Researcher: The target is a bacterial Mut7-C RNAse domain-containing protein.

Target sequence: MLGTLARWMRTLGYDVLYEAHIDDTELLLKAAEEGRVVLTKDTLLMKRRLAKGRAVFIESEDLSGQLKQVAALFPMEKEKLLTRCLRCNALLERIDKQSVKEKVPPFVFSTQNEFSICPACERVYWGATHRHRMIEDLKKLLA

Starting binder: QPFAFKPENADDAIVAAFASLPGPALREIARRAKSLSDEEIESVRARLPELRGLSIEQVRAALERLGRFLSN

Here is the predicted structure of the unmutated complex.
């Protein structure tokens, strides 16, 4: 039940390891190796030796409460919003508009000026309006 | 459906370590962290092996952040 929270944290610019098929032991081992914090609603996972000092219990059942807990514990930076590929977690790279002319719909190319590309999967992202809408949605969730 | 994220800095990692520890006593200490003396903060650090290697300043700051969360 934390997949939506994971996606939002990735949207906020966090480096998020989320794999639906990963078992708890493998997740904890990767987190220990990579210096990551584990978020869970599983009280049994919290009791694992590998979770000590590393796992945080997410208390709320809804996204708004979950984001409030995360924001209180781990302050967010606006400049990191939408800096990561939502598909593969890689940091996005700015790309010249002319380089994406053949990679986006003509309407998008004609109306948008700022483009980014994921270096891992080559997905192209655009639009300052998307950032503004995401900020407004975040404000609603945190109200 | 647990997941993991990489903290942005050492302070976030320290807060996560505190937040992972059980105990209503720790939660009460966090709520009062601004008013605790350095000696009281040292007593907290000394009781919890997970906090060894942290400075008094780091422990106080993490407790204050946890306390702000608990006040909501």
């Amino acid at each position: 039940m934390l997949g939506t929270l994971a996606r939002w944290m990735r949207t906020l610019g966090y480096d998020v390891l989320y794999e639906a098929h990963i078992d708890d032991t493998e997740l904890l081992l990767k987190a220990a190796e990579e210096g990551r914090v584990v978020l869970t609603k599983d009280t049994l996972l919290m009791k694992r030796r590998l979770a000590k000092g590393r796992a945080v219990f997410i208390e709320s059942e809804d996204l708004s409460g979950q984001l409030k807990q995360v924001a209180a514990l781990f302050p967010m930076e606006k400049e990191k919003l939408l800096t990561r590929c939502l598909r593969c977690n890689a940091l996005l790279e700015r790309i010249d508009k002319q380089s994406v002319k053949e990679k986006v719909p003509p309407f998008v190319f004609s109306t948008q000026n700022e483009f980014s590309i994921c270096p891992a999967c080559e997905r192209v992202y655009w639009g300052a309006t998307h950032r503004h809408r995401m900020i407004e949605d975040l404000k609603k969730l945190l109200a | 459906q647990p997941f993991a994220f990489k903290p942005e800095n050492a302070d976030d990692a320290i807060v996560a370590a505190f937040a992972s520890l059980p105990g209503p006593a720790l939660r009460e200490i966090a709520r009062r962290a601004k008013s605790l003396s350095d000696e009281e903060i040292e007593s907290v650090r000394a009781r919890l092996p997970e906090l060894r290697g942290l400075s008094i300043e780091q422990v106080r700051a993490a407790l204050e952040r946890l306390g702000r969360f608990l006040s909501n």

Modeller: Every structure and outcome here is predicted by computation, not measured.

Researcher: The binder's Ala16 rests against target Val37 and Phe74, and its Arg65 hydrogen-bonds to the backbone of target Leu73. Would Ala16 to Tyr with Arg65 to His be a gain or a loss for binding?

Modeller: A large predicted loss, with no reliable bound structure. Tyrosine may crowd the alanine's space, and histidine may fall short of that backbone.

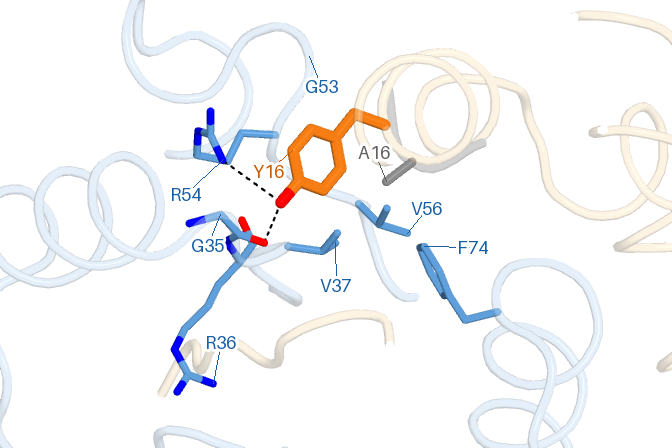
Binder Ala16 to Tyr near target Val37 and Phe74, with the old side chain gray, the new orange and target residues blue. In every panel, a dashed line is a polar contact in that particular model; the description keeps to bonds found in a majority of the models.

Researcher: The binder's Lys6 pairs backbones with target Asp15 and touches target Arg36, while its Pro7 meets target Val37. If the baseline acquires Lys6 to Glu and Pro7 to Leu, which way does binding move?

Modeller: Sharply downward, by prediction, and the binder's placement becomes uncertain. Glutamate could repel target Asp15, or losing proline could loosen the loop.

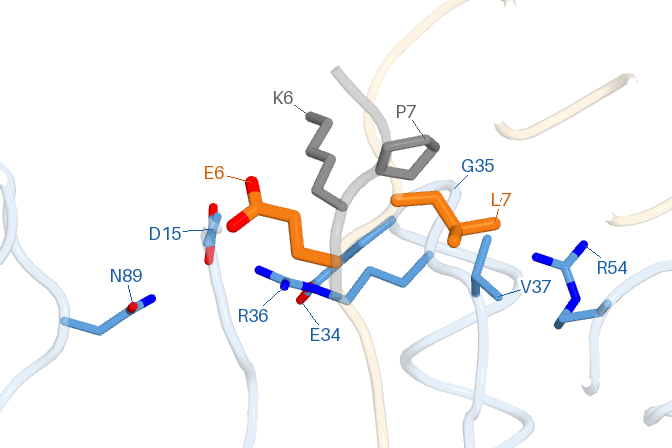
Binder Lys6 to Glu and Pro7 to Leu, overlaid on the baseline pose near target Asp15, Arg36 and Val37.

Researcher: Could binder Ala16 to Leu, beside target Val37 and Phe74, with Arg65 to Tyr, at the bond to target Leu73, weaken the interaction?

Modeller: Yes, it is predicted to weaken greatly. No dependable complex emerges, so crowding and a lost hydrogen bond remain guesses.

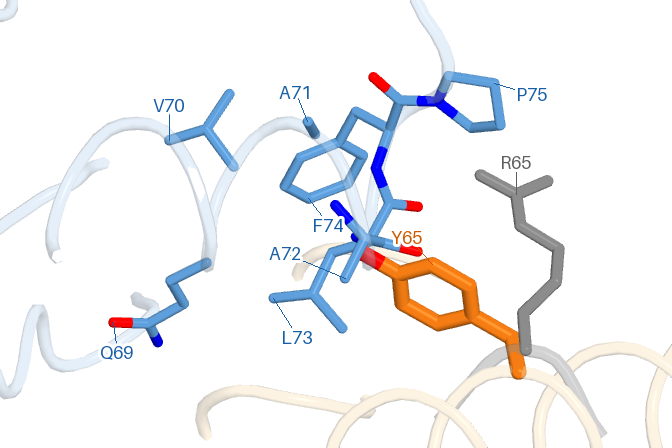
Binder Arg65 to Tyr, overlaid on the baseline pose near target Leu73 and Pro75.

Researcher: The binder's Asp12 touches target Phe74, and its Glu50 forms a salt bridge with target Lys52. Is Asp12 to Asn with Glu50 to Tyr a gain or a loss?

Modeller: A predicted loss. Asn12 keeps its contact, while Tyr50 touches target Lys52 and Gly53 and bonds to the lysine's backbone. That may not repay the lost charge pair, though Asn12 could also contribute.

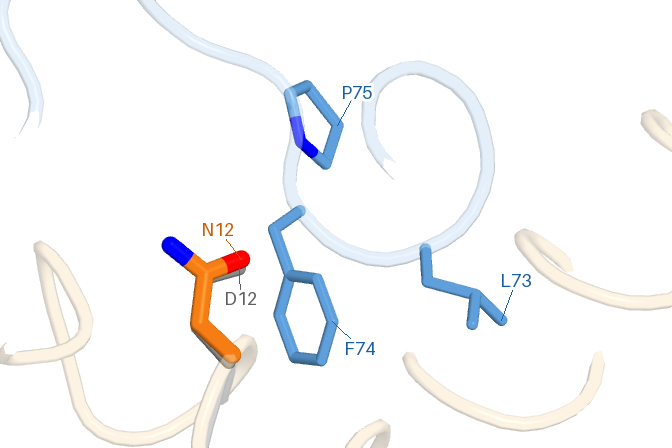
Binder Asp12 to Asn beside target Phe74.

Researcher: Binder Phe5 sits among target Met9, Tyr14, Val16, Val37, Leu39 and Phe74. Where does binding go with Phe5 to Met plus Arg65 to Trp, at the bond to target Leu73?

Modeller: Far downward in the prediction, without a trustworthy bound arrangement. Either losing the ring from that hydrophobic pocket or replacing the arginine could be responsible.

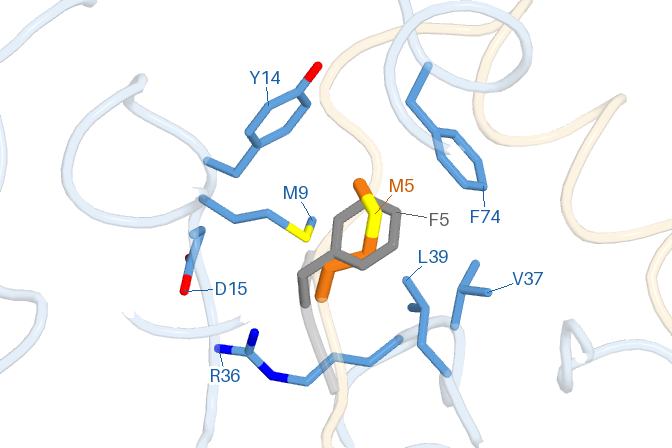
Binder Phe5 to Met among target Met9, Tyr14, Val37 and Phe74.

Researcher: Could binder Ala16 to Leu, against target Val37 and Phe74, with Glu50 to Asn, at the bridge to target Lys52, weaken binding?

Modeller: Yes, severely, in the model, and no convincing fit appears. Every variant enlarging Ala16 has fared badly, suggesting a tight space, although each carries a second replacement.

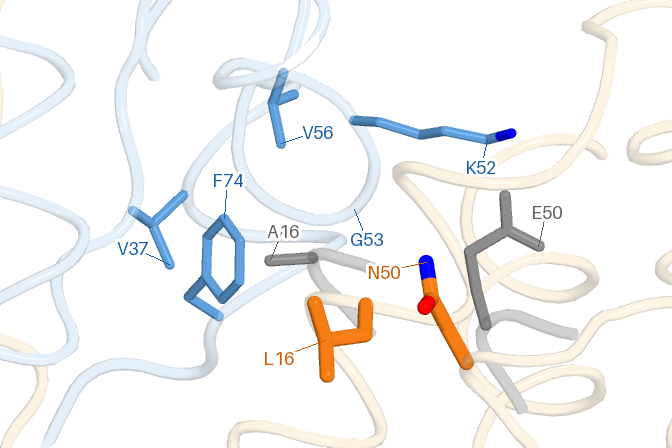
Binder Ala16 to Leu and Glu50 to Asn, overlaid on the baseline pose near target Val37, Lys52 and Phe74.

Researcher: Binder Pro7 touches target Val37, and binder Arg65 bonds to target Leu73. Would Pro7 to Asp with Arg65 to Leu be a gain or a loss?

Modeller: A large computed loss, leaving the complex unresolved. Aspartate may suit the valine poorly, and leucine's side chain cannot donate a hydrogen bond. The starting binder remains the baseline.

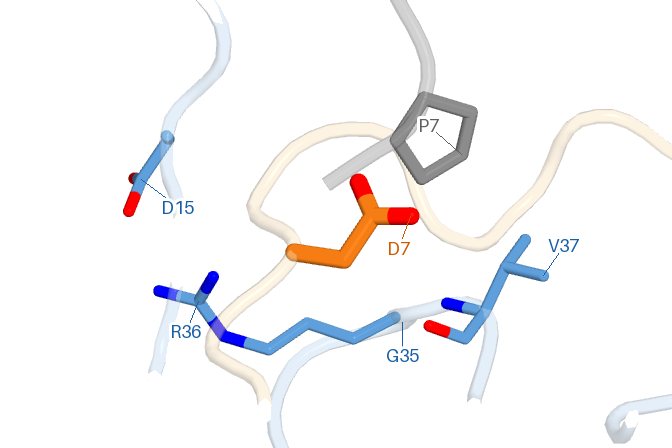
Binder Pro7 to Asp, overlaid on the baseline pose near target Arg36 and Val37.

Researcher: The binder's Gln1 only grazes target Met1, Leu2 and Tyr18, and its Leu54 has no lasting target contact. With Gln1 to Asn and Leu54 to Ala, which way does binding move?

Modeller: Strongly upward, by prediction, and both enter the baseline. Asn1 hydrogen-bonds to the backbone of target Ala20, while binder Glu8 shifts its packing from target Tyr14 and Lys80 to Met76. The bond may help, or Ala54 may act through the binder's fold.

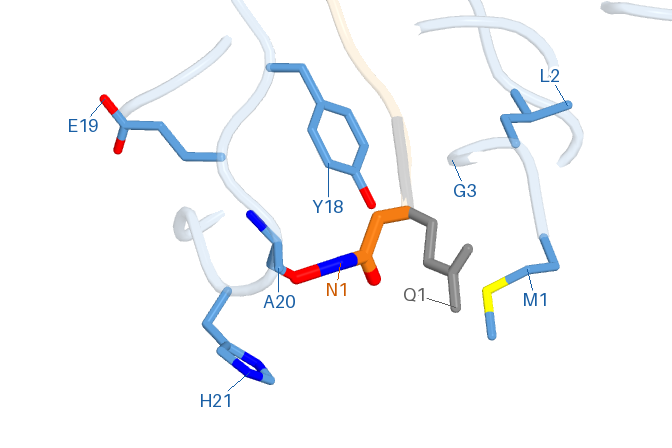
Binder Gln1 to Asn near target Tyr18 and Ala20.

Researcher: Binder Pro2 lies against target Leu27, Thr40 and Leu45, and binder Phe69 against target Gln69, Ala72 and Leu73. Could Pro2 to Phe with Phe69 to Tyr weaken the interaction?

Modeller: Unlikely; predicted binding stays similar, so neither is kept. Phe2 additionally reaches target Asp24, Leu28 and Val38, and Tyr69 keeps the same neighbours. Wider contact need not bring improvement.

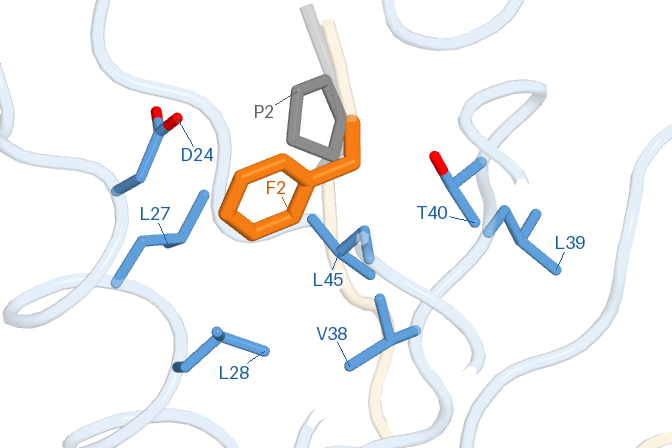
Binder Pro2 to Phe near target Asp24, Leu27 and Leu45.

Researcher: Binder Phe5 fills the pocket around target Met9, and binder Ala17 touches target Gly53. Is Phe5 to Met with Ala17 to Tyr a gain or a loss?

Modeller: Neither, as modelled, and the baseline stands. Met5 loses target Tyr14 and Val16 but keeps the other pocket contacts, and Tyr17 still meets target Gly53. Flexible, hydrophobic methionine seems tolerable here, casting suspicion on its earlier partner, Trp65, though the baseline differs.

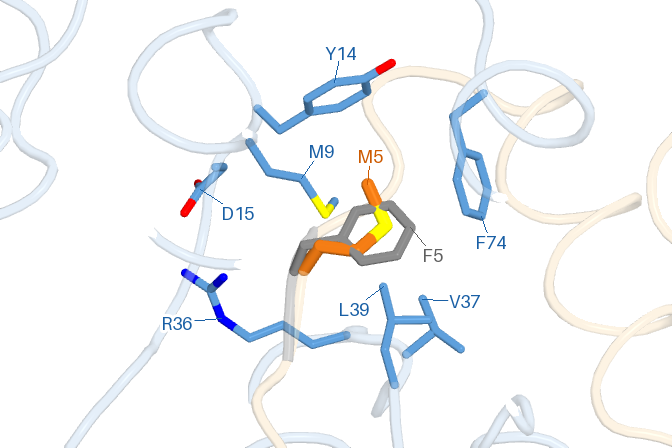
Binder Phe5 to Met near target Met9, Val37 and Leu39.

Researcher: Suppose the binder takes Phe5 to Trp in that pocket and Lys6 to Asn beside target Asp15 and Arg36. Where does binding go?

Modeller: Steeply downward in the prediction, with no credible docking. Tryptophan may be too bulky, and asparagine gives up a positive charge near the aspartate.

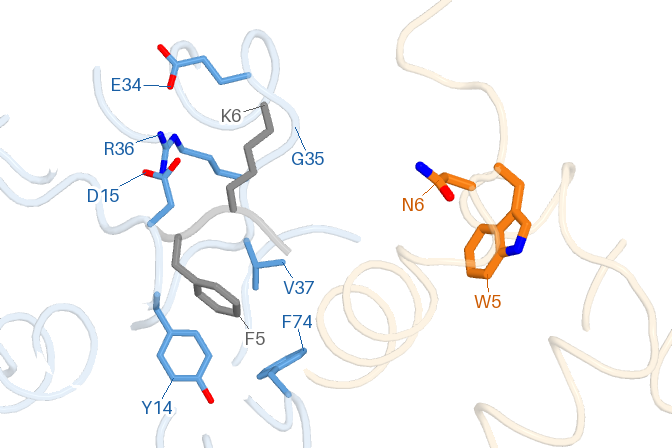
Binder Phe5 to Trp and Lys6 to Asn, overlaid on the baseline pose near target Tyr14, Asp15 and Val37.

Researcher: The binder's Leu21 makes no consistent target contact, and its Phe69 touches target Gln69, Ala72 and Leu73. Could Leu21 to Gln with Phe69 to Tyr weaken binding?

Modeller: Unlikely; it is predicted to strengthen, and both join the baseline. Gln21 brushes target Gly53, while Tyr69 keeps the packing and hydrogen-bonds to target Glu59. The hydroxyl may help, but the earlier Tyr69 variant was flat, so Gln21 may matter too.

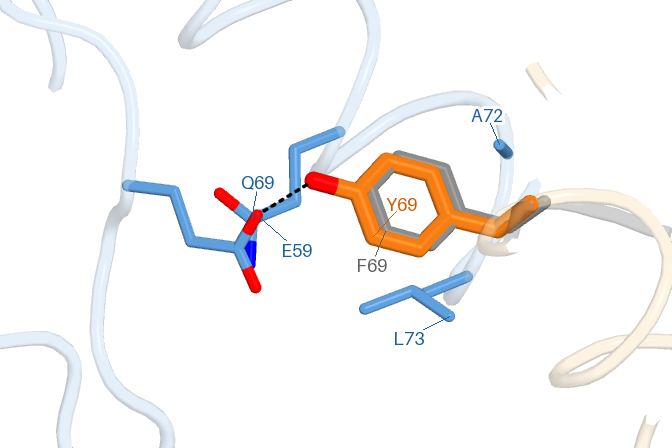
Binder Phe69 to Tyr near target Glu59, Gln69, Ala72 and Leu73.

Researcher: Binder Glu8 touches target Met76 and forms a salt bridge with target Lys80, while binder Leu66 hardly reaches target Leu73. Would Glu8 to Lys with Leu66 to Tyr be a gain or a loss?

Modeller: A predicted gain, and both are carried forward. Lys8 bonds to the backbone of target Pro75 and touches target Glu77, and Tyr66 settles against target Leu73. Either the ring's broader surface or the lysine's contacts could explain it. Binder Arg27 and Tyr69 lose their links to target Glu59, so those appear dispensable.

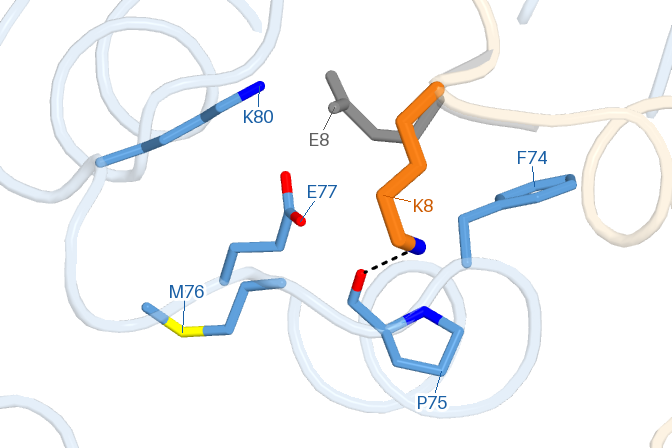
Binder Glu8 to Lys near target Pro75, Glu77 and Lys80.

Researcher: Binder Asp12 meets target Phe74, and binder Tyr69 covers target Gln69, Ala72 and Leu73. With Asp12 to Asn and Tyr69 to Leu, which way does binding move?

Modeller: Far downward, as computed. Asn12 retains its contact, but Leu69 misses target Gln69, and binder Arg65 slips off target Pro75. Leucine probably covers this helix less well than a ring, although Asn12 has now featured in two losses.

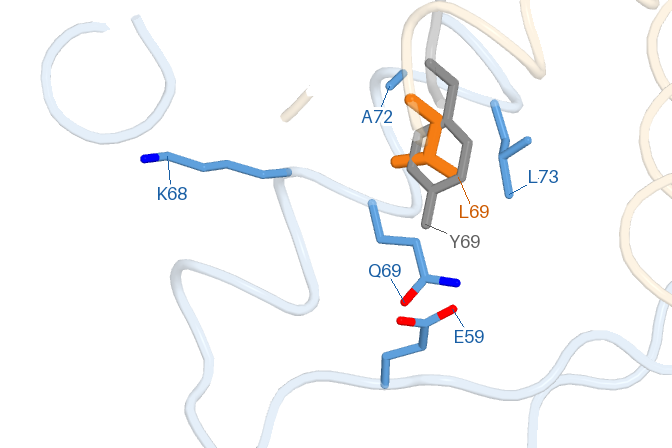
Binder Tyr69 to Leu near target Gln69, Ala72 and Leu73.

Researcher: Binder Asn1 and Lys8 bond to the target backbone at Ala20 and Pro75 respectively. Could reverting them, Asn1 to Gln and Lys8 to Glu, weaken the interaction?

Modeller: Unlikely; it is expected to stay similar, and the baseline holds. Both bonds disappear, while Glu8 regains target Met76 and the bridge to target Lys80. Unless the reversions offset each other, the earlier gains may owe more to binder Ala54 and Tyr66. Target contacts do not explain a benefit from Ala54.

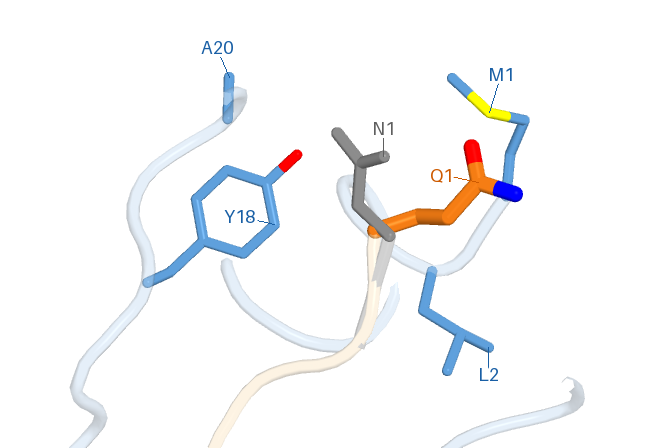
Binder Asn1 to Gln near target Met1, Tyr18 and Ala20.

Researcher: Binder Phe3 nestles among target Leu2, Leu5, Ala6, Met9, Val16, Tyr18 and Leu39. Is Phe3 to Tyr, with Asn1 to Gln at the bond to target Ala20, a gain or a loss?

Modeller: Neither, by prediction, so the baseline is unchanged. Tyr3 keeps all those neighbours, and Gln1 bonds to the backbone of target Glu19 instead. The pocket apparently accommodates a hydroxyl on the ring.

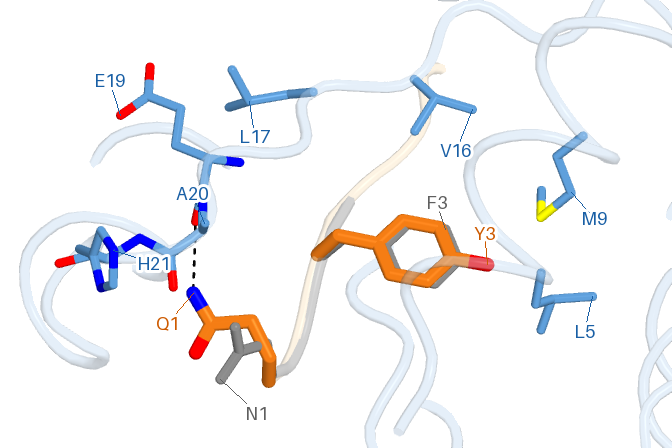
Binder Phe3 to Tyr and Asn1 to Gln near target Leu5, Met9, Glu19 and Ala20.

Researcher: Binder Ser20 hydrogen-bonds to the backbone of target Gly53. If the baseline acquires Ser20 to Gly, plus Phe5 to Trp in the pocket around target Met9, where does binding go?

Modeller: Downward, in the model. Trp5 loses target Val16 and Leu39, suggesting the larger ring seats poorly. Gly20 drops the hydrogen bond and may also destabilize its helix, so either could contribute.

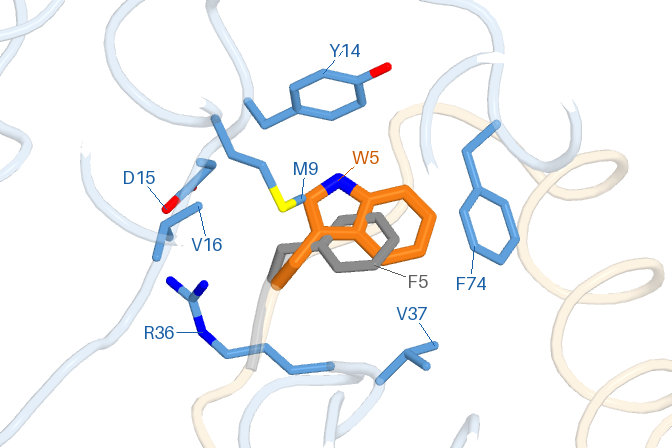
Binder Phe5 to Trp near target Met9, Tyr14, Val16 and Phe74.

Researcher: Binder Pro2 contacts target Leu27, Thr40 and Leu45, and binder Val15 contacts target Leu73 and Phe74. Could Pro2 to Phe with Val15 to Leu weaken binding?

Modeller: Yes, the predicted weakening is large. Phe2 again reaches further, and binder Asn1 switches its bond from target Ala20 to Thr40, but Leu15 only skims valine's partners. Since the earlier Phe2 variant was flat, leucine's shape is the likelier cause.

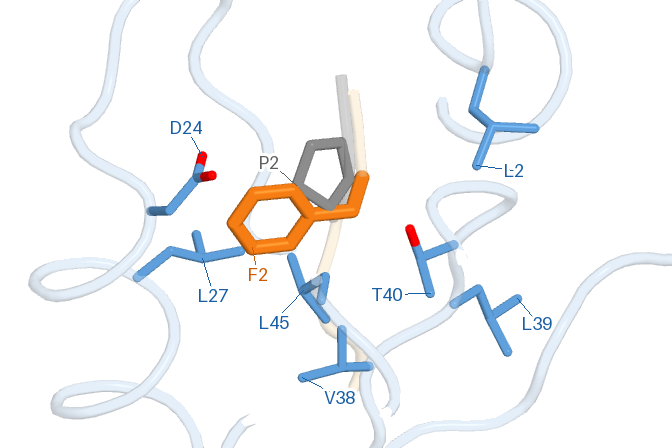
Binder Pro2 to Phe near target Leu27, Val38 and Thr40.

Researcher: Which design comes out best overall?

Modeller: The one carrying Gln1 to Asn, Glu8 to Lys, Leu21 to Gln, Leu54 to Ala, Leu66 to Tyr and Phe69 to Tyr. It is predicted to bind far better than the start, with a confidently modelled interface.

Final binder: NPFAFKPKNADDAIVAAFASQPGPALREIARRAKSLSDEEIESVRARLPELRGASIEQVRAALERYGRYLSN

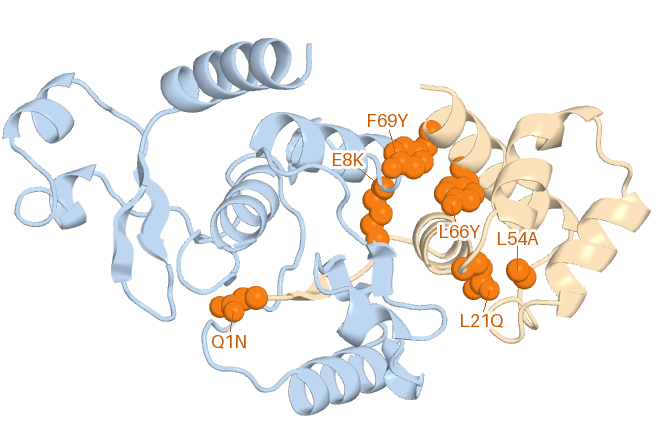
The final complex, with the target pale blue, the binder pale orange and side chains that differ from the start as orange spheres.

Researcher: What does this target want from a binder?

Modeller: The predictions favor a strand and adjoining loop, binder residues 3 to 6, pairing backbones with target Leu39, Leu17, Val37 and Asp15. Its hydrophobic anchors are Phe or Tyr at binder position 3 and Phe, or possibly Met, at 5. They also favor compact binder Val15 and Ala16 against target Phe74, and aromatic rings at binder positions 66 and 69 against target Leu73.

On the binder, they support keeping Lys6, Pro7, Asp12 and Glu50, the hydrogen-bonding Ser20 and Arg65, and Gln21 and Ala54 despite their scant target contact. Positions 1 and 8 look more permissive. They disfavor Trp at 5, larger side chains at 15 or 16, and Leu at 69. Because the replacements come in pairs, each preference for a single position remains an inference.